Shaping an antibody against a Planctomycetota helix-turn-helix protein

The starting design is an antibody Fv set against the helices and adjoining strands of a helix-turn-helix domain protein from Planctomycetota. All structures and binding outcomes here are computed, and none comes from an assay.

Target: MPKLSQYLTIKEAAEYLGVSQNTLRNWGRDQKIPMHRNPINGYRLFRKSDLDEILNATGQPVTAKYGTKPR

Starting design: VH: EVQLQQSGVELVRAGSSVKMSCKASGYTFTDDSINWVKQRPGQGLEWIGYNYPGDGGATYNEKFKGKTTLTVDKSSNTAYMQLRSLTSEDSAVYFCARTSEDGAIDGMDYWGQGTTLTVSS VL: DIQMTQIPSSLSASLGDRVSISCRASQDIEGDVNWYQQKPDGTIKLLIYFNKFLLSGVPSRFSGSGSGTDYSLTISNLEQEDIATYFCQQDYTSALTFGGGTKLEIK

Predicted complex (target, then binder):
């Protein structure tokens, strides 16, 4: 069972990535990043490892295609 | 208390433009989105698009691109929607609505009272 | 775009009744449905987000259920204040869409 400590709320994830909450919400809606739900309150959650993949790909020079796909 | 106060009734001629306003209070204006929704009599609700005042960006329903311009003025905590090239199809009530404060909830949790637009020939 | 088909378009019921309003999506939306109430004076409020979660202050006689493409709003023990039009709305894609609405009247 995954631990909730490995997940960020949309506010926390947006701050972590340096983007607006609406940008991140739309990325989830458009299935560009995996988005999860807290089963108790329905809040959107993002796994930190998925956010780290975006940050790692951003650091790569433009010579390879970067892809973020919903899971 | 979160409030969205919309501008008053608009009666305008076909072919003209109109700009209506939505003044927000009771929360940090730059934290949340302002959506715009159209309601024609006998038809349901139709999403137009939103602004995010934090960066001033706008996102549009494809159906309304070219018809609408969504802007914000952070100094007055006010969102604006301009409709251009008005026809009778644009006669409707237009609502502004906030997306949830912390972004965890998808819904539009606070709504303005609506602005009634009537387009006359 | 995801089409939301809402049934019925209007509904007449008695105080104390239990009613259900159906909303069908044109594809699986994985529970990403919100429900709104529009009072006769035109004011709109969010009741339920993500299918099952009530907003703070919404009476517990409102409930959401469903999965996949089929969702419903149930109102138990109808009260006079429940006279309104109810809308479902999908939030599964960034192209947000609403159902056609259900006008509820108390006879």
């Amino acid at each position: 069972m995954p631990k909730l400590s490995q997940y960020l709320t949309i506010k926390e994830a947006a701050e972590y990535l340096g983007v607006s909450q609406n940008t991140l919400r739309n990325w989830g809606r458009d299935q560009k990043i995996p988005m999860h739900r807290n089963p108790i309150n329905g809040y959107r959650l993002f796994r930190k490892s998925d956010l780290d993949e975006i940050l790692n790909a951003t650091g790569q020079p433009v010579t390879a295609k970067y892809g973020t796909k919903p899971r | 208390e979160v409030q969205l106060q919309q501008s008053g009734v608009e009666l305008v001629r076909a072919g003209s433009s109109v700009k209506m306003s939505c003044k927000a209070s009771g929360y940090t204006f730059t934290d949340d989105s302002i959506n715009w929704v159209k309601q024609r009599p006998g038809q349901g609700l139709e999403w137009i698009g939103y602004n995010y005042p934090g960066d001033g960006g706008a996102t549009y329903n494809e159906k309304f691109k070219g018809k609408t311009t969504l802007t914000v003025d952070k100094s007055s905590n006010t969102a604006y929607m301009q409709l251009r090239s008005l026809t009778s199809e644009d006669s409707a009530v237009y609502f502004c609505a906030r997306t949830s404060e912390d972004g965890a909830i998808d819904g539009m949790d606070y709504w303005g009272q609506g602005t009634t637009l009537t387009v006359s020939s | 775009d995801i089409q939301m088909t809402q049934i019925p378009s209007s509904l007449s019921a008695s105080l104390g009744d239990r009613v259900s309003i159906s909303c069908r999506a044109s594809q699986d939306i994985e529970g990403d449905v919100n429900w709104y109430q529009q009072k006769p004076d035109g004011t709109i409020k969010l009741l339920i987000y993500f299918n099952k979660f009530l907003l703070s202050g919404v009476p517990s006689r409102f409930s959401g259920s469903g999965s996949g493409t089929d969702y419903s709003l149930t109102i138990s023990n109808l009260e006079q204040e429940d006279i309104a039009t109810y809308f479902c709305q999908q939030d599964y894609t960034s192209a947000l869409t609403f159902g056609g609405g259900t006008k509820l009247e108390i006879k």

Numbering runs sequentially along each chain, and residues without a heavy-chain or light-chain label are the target's. Heavy-chain S33, Y50 and Y52 gather around N22, while heavy-chain A104 and I105 rest on Y43. Heavy-chain D106 and light-chain D32 and D91 form salt bridges among R29, R37 and R44. Light-chain aromatic rings cover R37 and the I40–G42 stretch. Each mutant is made from, and compared with, the best design so far, called the template.

1. Q: What do heavy-chain Y50R/G103Q and light-chain D91K do? A: The mutant is a poorer predicted binder and has no reliable pose. Heavy-chain Y50 hydrogen-bonded to N26, and light-chain D91 paired with R29 and R44. Positive charges facing these arginines may be repelled.

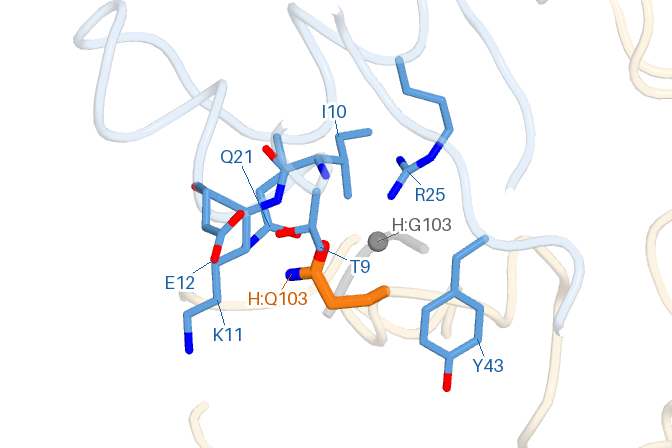
Heavy-chain G103Q is overlaid on the earlier pose near I10, R25 and Y43, with the old side chain gray, the new one orange and target residues blue. Each close-up shows one of several predicted models, with close polar atoms joined by dashes; the description keeps to bonds found in a majority of the models.

2. Q: How about heavy-chain E101F with light-chain D32E/D91N? A: The modelled interface improves, and this becomes the template. In CDR-H3, heavy-chain F101 lies against I10, Q21 and R25, where glutamate only grazed Q21. The longer light-chain E32 reaches R44 as well as R37, while light-chain N91 trades salt bridges for a hydrogen bond to R29. Any of these could contribute.

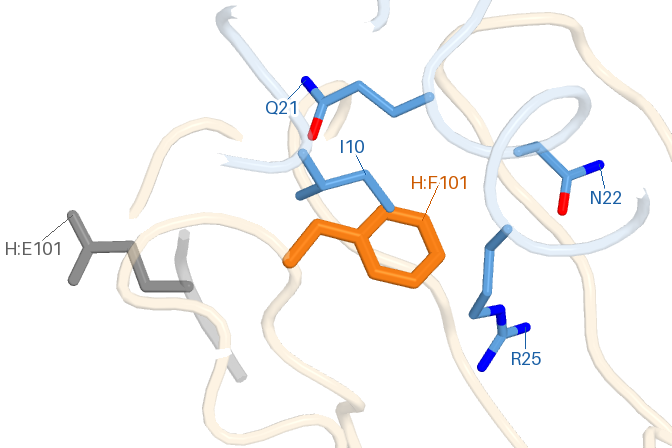
Heavy-chain E101F is shown by I10, Q21 and R25, with the old binder overlaid on the new pose.

3. Q: What follows from heavy-chain Y52F/G57D in CDR-H2? A: The pair is predicted to strengthen binding and is carried forward. Heavy-chain F52 adds Q21 to its contact with N22, and heavy-chain D57 brushes N22 where glycine made no lasting contact. A closer fit at this helix end may explain the gain.

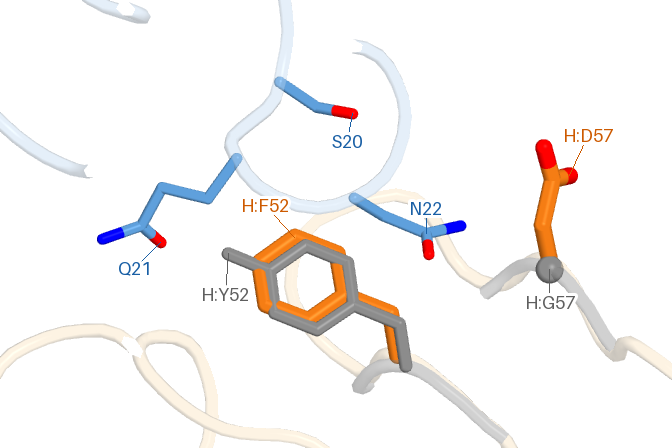
Heavy-chain Y52F/G57D appears beside S20, Q21 and N22.

4. Q: What if heavy-chain Y50E joins light-chain F50R? A: They are predicted to be tolerated, without gain, so the template stays. The pose shifts, and heavy-chain E50 swaps hydrogen bonds to N22 and N26 for salt bridges to R25 and R29. Light-chain R50 still contacts R37 but brings like charges together, so attraction and repulsion may cancel.

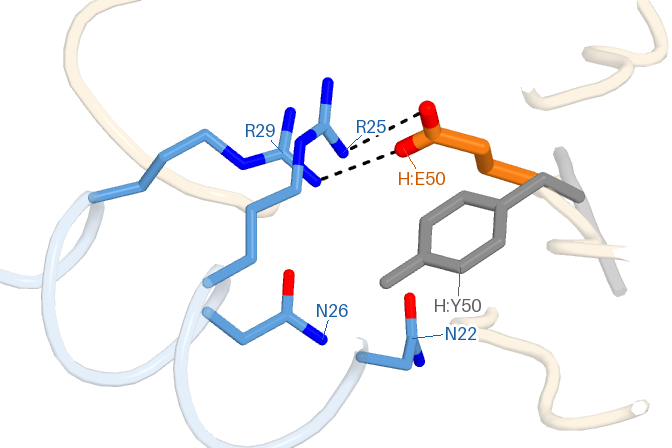
Heavy-chain Y50E is drawn with N22, R25, N26 and R29.

5. Q: How does light-chain F50L/Y92Q fare? A: It is less likely to bind, by the model. Light-chain L50 still meets R37 and adds G42, but light-chain Q92 loses a faint contact with R29 and Q31. Heavy-chain backbone hydrogen bonds to R37 and R44 disappear, as does the bridge from light-chain E32 to R44. A flat ring may support this arrangement better than leucine.

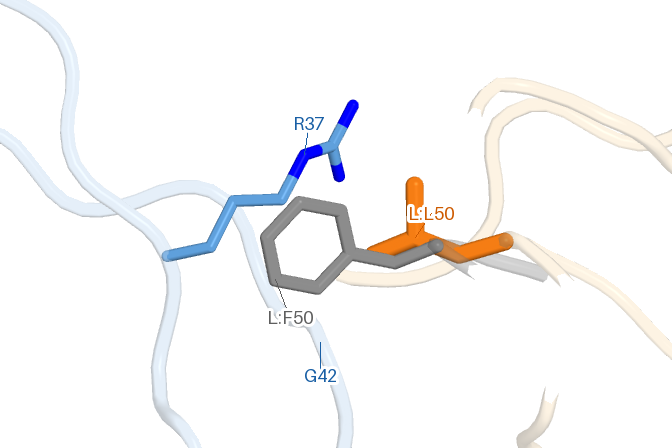
Light-chain F50L sits beside R37 and G42.

6. Q: And heavy-chain F52H/F101N with light-chain E32D? A: These are predicted to weaken binding. Heavy-chain H52 and light-chain D32 keep their predecessors' partners. Heavy-chain N101 hydrogen-bonds to R25 but no longer covers I10, so lost hydrophobic contact is a plausible cause.

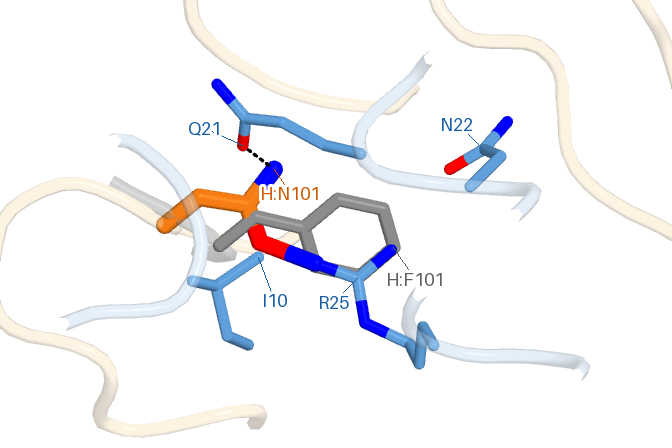
Heavy-chain F101N is shown with I10, Q21 and R25.

7. Q: What comes of light-chain Y49F/Y92F/S94T? A: Predicted binding is essentially unchanged, and the template stands. Light-chain F49, in the framework, gives up a hydrogen bond to the N41 backbone but adds Y43 to its contact with G42, perhaps an even trade. Light-chain F92 and T94 only skim the target.

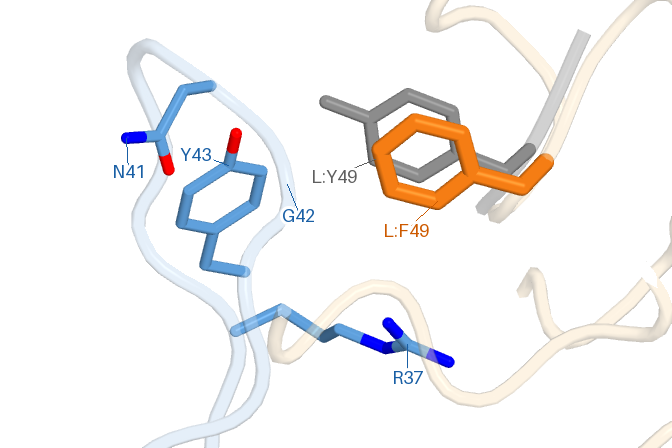
Light-chain Y49F is drawn near N41, G42 and Y43.

8. Q: What does heavy-chain F101L/A104V/D106Y do in CDR-H3? A: It is predicted to be severely damaging, leaving no dependable pose. The mutations remove the ring on I10, enlarge a residue whose backbone bonded to R44, and delete the acid that paired with R25, R29 and R44. Their separate costs are unknown.

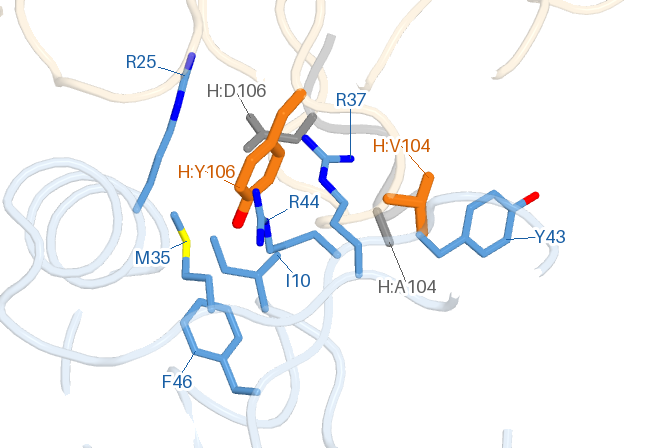
Heavy-chain A104V/D106Y appears with R25, R37, Y43 and R44.

9. Q: How does heavy-chain T30V/D55E/D102F compare? A: The modelled interface deteriorates. Heavy-chain E55 still touches S20 but lacks aspartate's hydrogen bonds to S20 and N22. Heavy-chain V30 and F102 offer little contact, and heavy-chain F101 comes away from I10, Q21 and R25, possibly disturbed by its new neighbor.

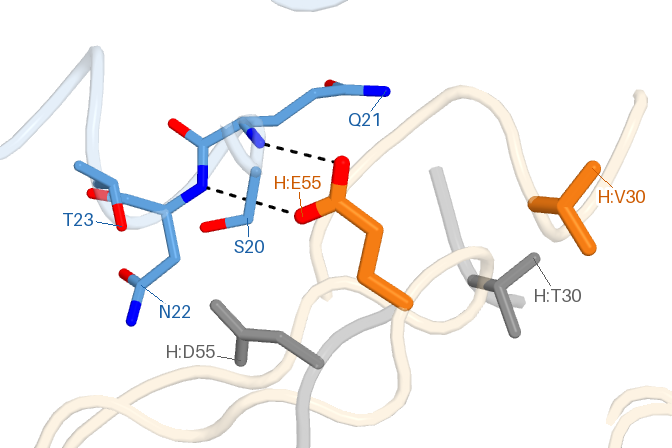
Heavy-chain T30V/D55E is shown around S20, Q21 and N22.

10. Q: What about heavy-chain D102E with light-chain T93Y? A: This is a poorer predicted binder. Both former residues were marginal, whereas heavy-chain E102 bridges to K11 and light-chain Y93 rests on Q31. However, heavy-chain D31 loses K11, heavy-chain D55 stops nestling against S20, and heavy-chain F101 leaves Q21. The new contacts seem to displace useful ones.

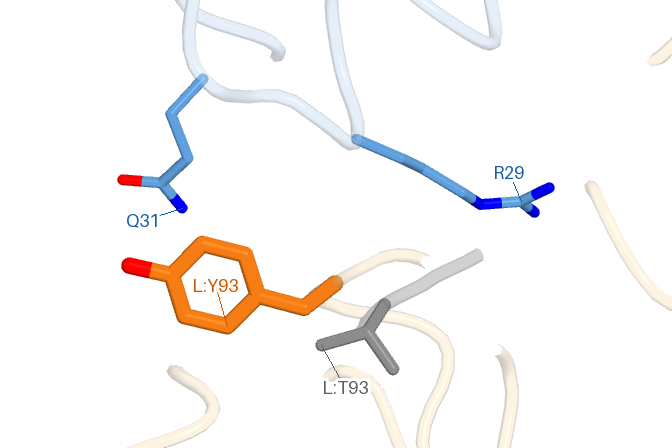
Light-chain T93Y is drawn beside R29 and Q31.

11. Q: What results from heavy-chain Y50T with light-chain N91Q? A: The mutant is less likely to bind, by the model. Heavy-chain T50 appears too short to reach N22 and N26 as tyrosine did. Light-chain Q91 loses the hydrogen bond to R29, suggesting that length matters even between similar amides.

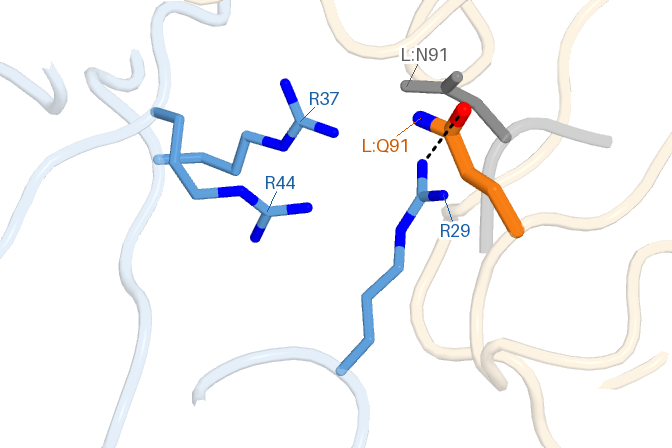
Light-chain N91Q appears among R29, R37 and R44.

12. Q: What happens with heavy-chain D106Y and light-chain E32D/L96V? A: Predicted binding weakens sharply, and no trustworthy pose emerges. Light-chain D32 kept its salt bridges in mutant 6, and light-chain L96 only brushed R29. Suspicion therefore falls on losing heavy-chain D106 among the arginines, though that mutation is not isolated.

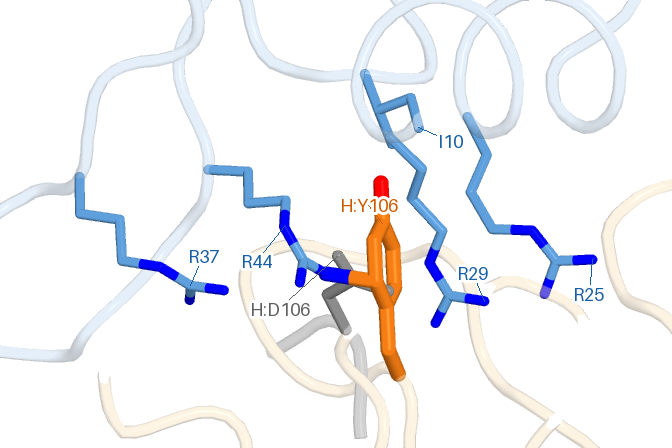
Heavy-chain D106Y is shown with R25, R29 and R44.

13. Q: How does heavy-chain G103P fare with light-chain Y49F/S94T? A: The combination is predicted to be advantageous and becomes the template. Heavy-chain P103 settles against Y43, which glycine hardly touched, and may stiffen CDR-H3. Light-chain F49 also meets Y43, while light-chain T94 stays peripheral. Those two brought no gain in mutant 7, which hints at the proline, although that mutant also carried light-chain Y92F.

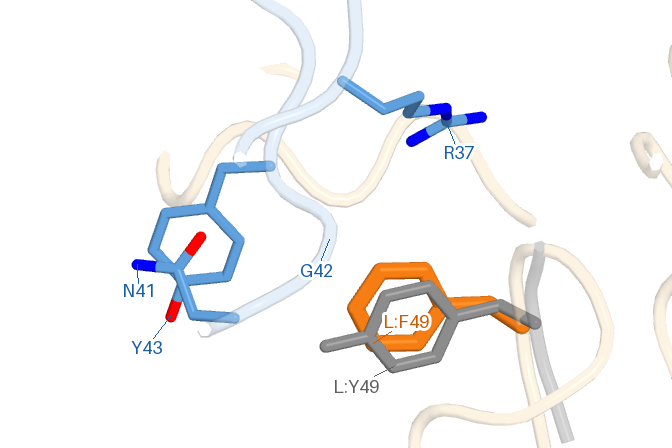
Light-chain Y49F is drawn with N41, G42 and Y43.

14. Q: What is the effect of light-chain F49E/F50L? A: The modelled interface deteriorates badly. Light-chain E49 abandons G42 and Y43, and heavy-chain A104 also loses Y43, though light-chain L50 keeps contact with R37. A charged side chain probably suits this uncharged patch poorly.

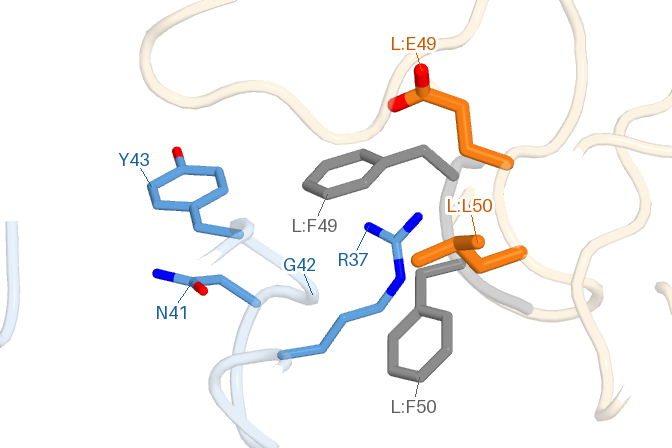
Light-chain F49E/F50L appears beside R37, G42 and Y43.

15. Q: And heavy-chain D55A/D57E with light-chain E32R? A: They are predicted to be highly damaging, with no credible pose. Heavy-chain A55 cannot keep the side-chain hydrogen bond to S20. Light-chain R32 puts a positive charge where glutamate paired with R37 and R44, probably turning attraction into repulsion.

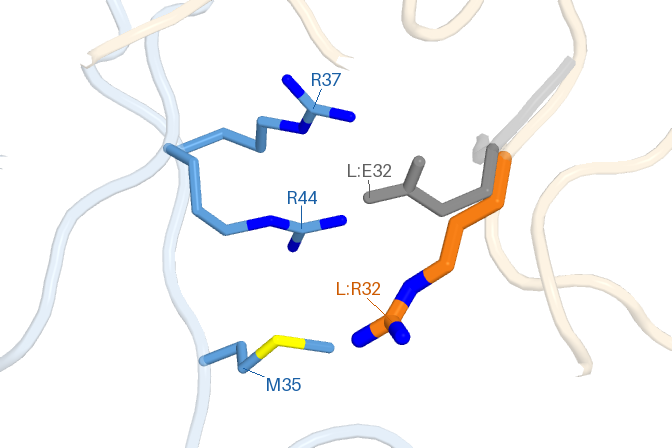
Light-chain E32R is overlaid on the earlier pose near M35, R37 and R44.

16. Q: What does heavy-chain Y50H/D55E/D106Y bring? A: It is a far poorer predicted binder. In a shifted pose, heavy-chain Y106 lies against M35 and R44, without the salt bridges to R25 and R44. Heavy-chain H50 loses N22 and N26. New hydrogen bonds from heavy-chain E55 to T23 apparently cannot compensate.

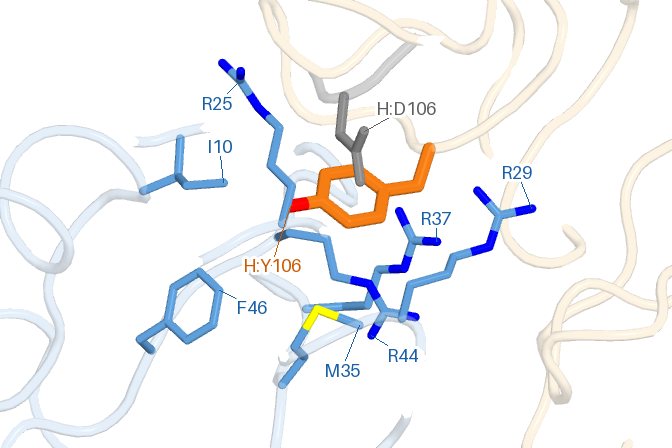
Heavy-chain D106Y is shown with R25, M35 and R44.

17. Q: What do heavy-chain T99V and light-chain Y92F do? A: They are predicted to strengthen binding and are kept. Heavy-chain V99 and light-chain F92 just graze R25 and R29, respectively, much as their predecessors did. Heavy-chain D55 gains a hydrogen bond to N22, but the mutated residues' own contacts do not explain the improvement.

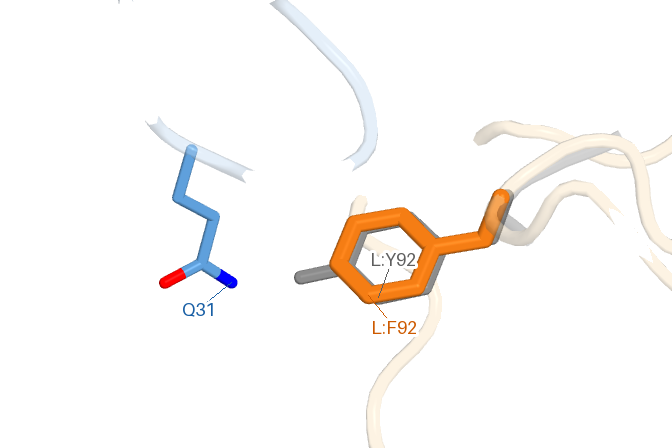
Light-chain Y92F is drawn near Q31.

Mutant 17 is the best design overall, a far better predicted binder than the start, with a confidently modelled interface. It carries heavy-chain Y52F/G57D/T99V/E101F/G103P and light-chain D32E/Y49F/D91N/Y92F/S94T.

Final design: VH: EVQLQQSGVELVRAGSSVKMSCKASGYTFTDDSINWVKQRPGQGLEWIGYNFPGDGDATYNEKFKGKTTLTVDKSSNTAYMQLRSLTSEDSAVYFCARVSFDPAIDGMDYWGQGTTLTVSS VL: DIQMTQIPSSLSASLGDRVSISCRASQDIEGEVNWYQQKPDGTIKLLIFFNKFLLSGVPSRFSGSGSGTDYSLTISNLEQEDIATYFCQQNFTTALTFGGGTKLEIK

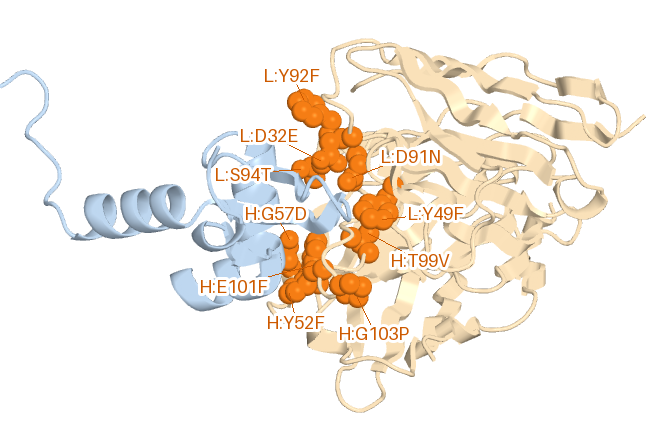
The final complex shows the target in pale blue, the binder in pale orange and side chains changed from the start as orange spheres.

The predictions favor acids facing the target's arginines, especially heavy-chain D106 at R25 and R44 and light-chain E32 at R37 and R44, with the short amide of light-chain N91 at R29. They favor nonpolar rings alongside: heavy-chain F101 on I10 and Q21, heavy-chain P103 and light-chain F49 on Y43, and light-chain F50 on R37. Small heavy-chain A104 lies on Y43 and bonds backbone to backbone with R44. Around S20, N22 and N26, they favor heavy-chain Y50 and F52, with aspartates at heavy-chain 55 and 57 for hydrogen bonding.

Because mutations came in groups, these preferences are inferences. The predictions argue against positive charges at light-chain 32 or 91, tyrosine at heavy-chain 106, an acid at light-chain 49, and added edge contacts that displace existing ones.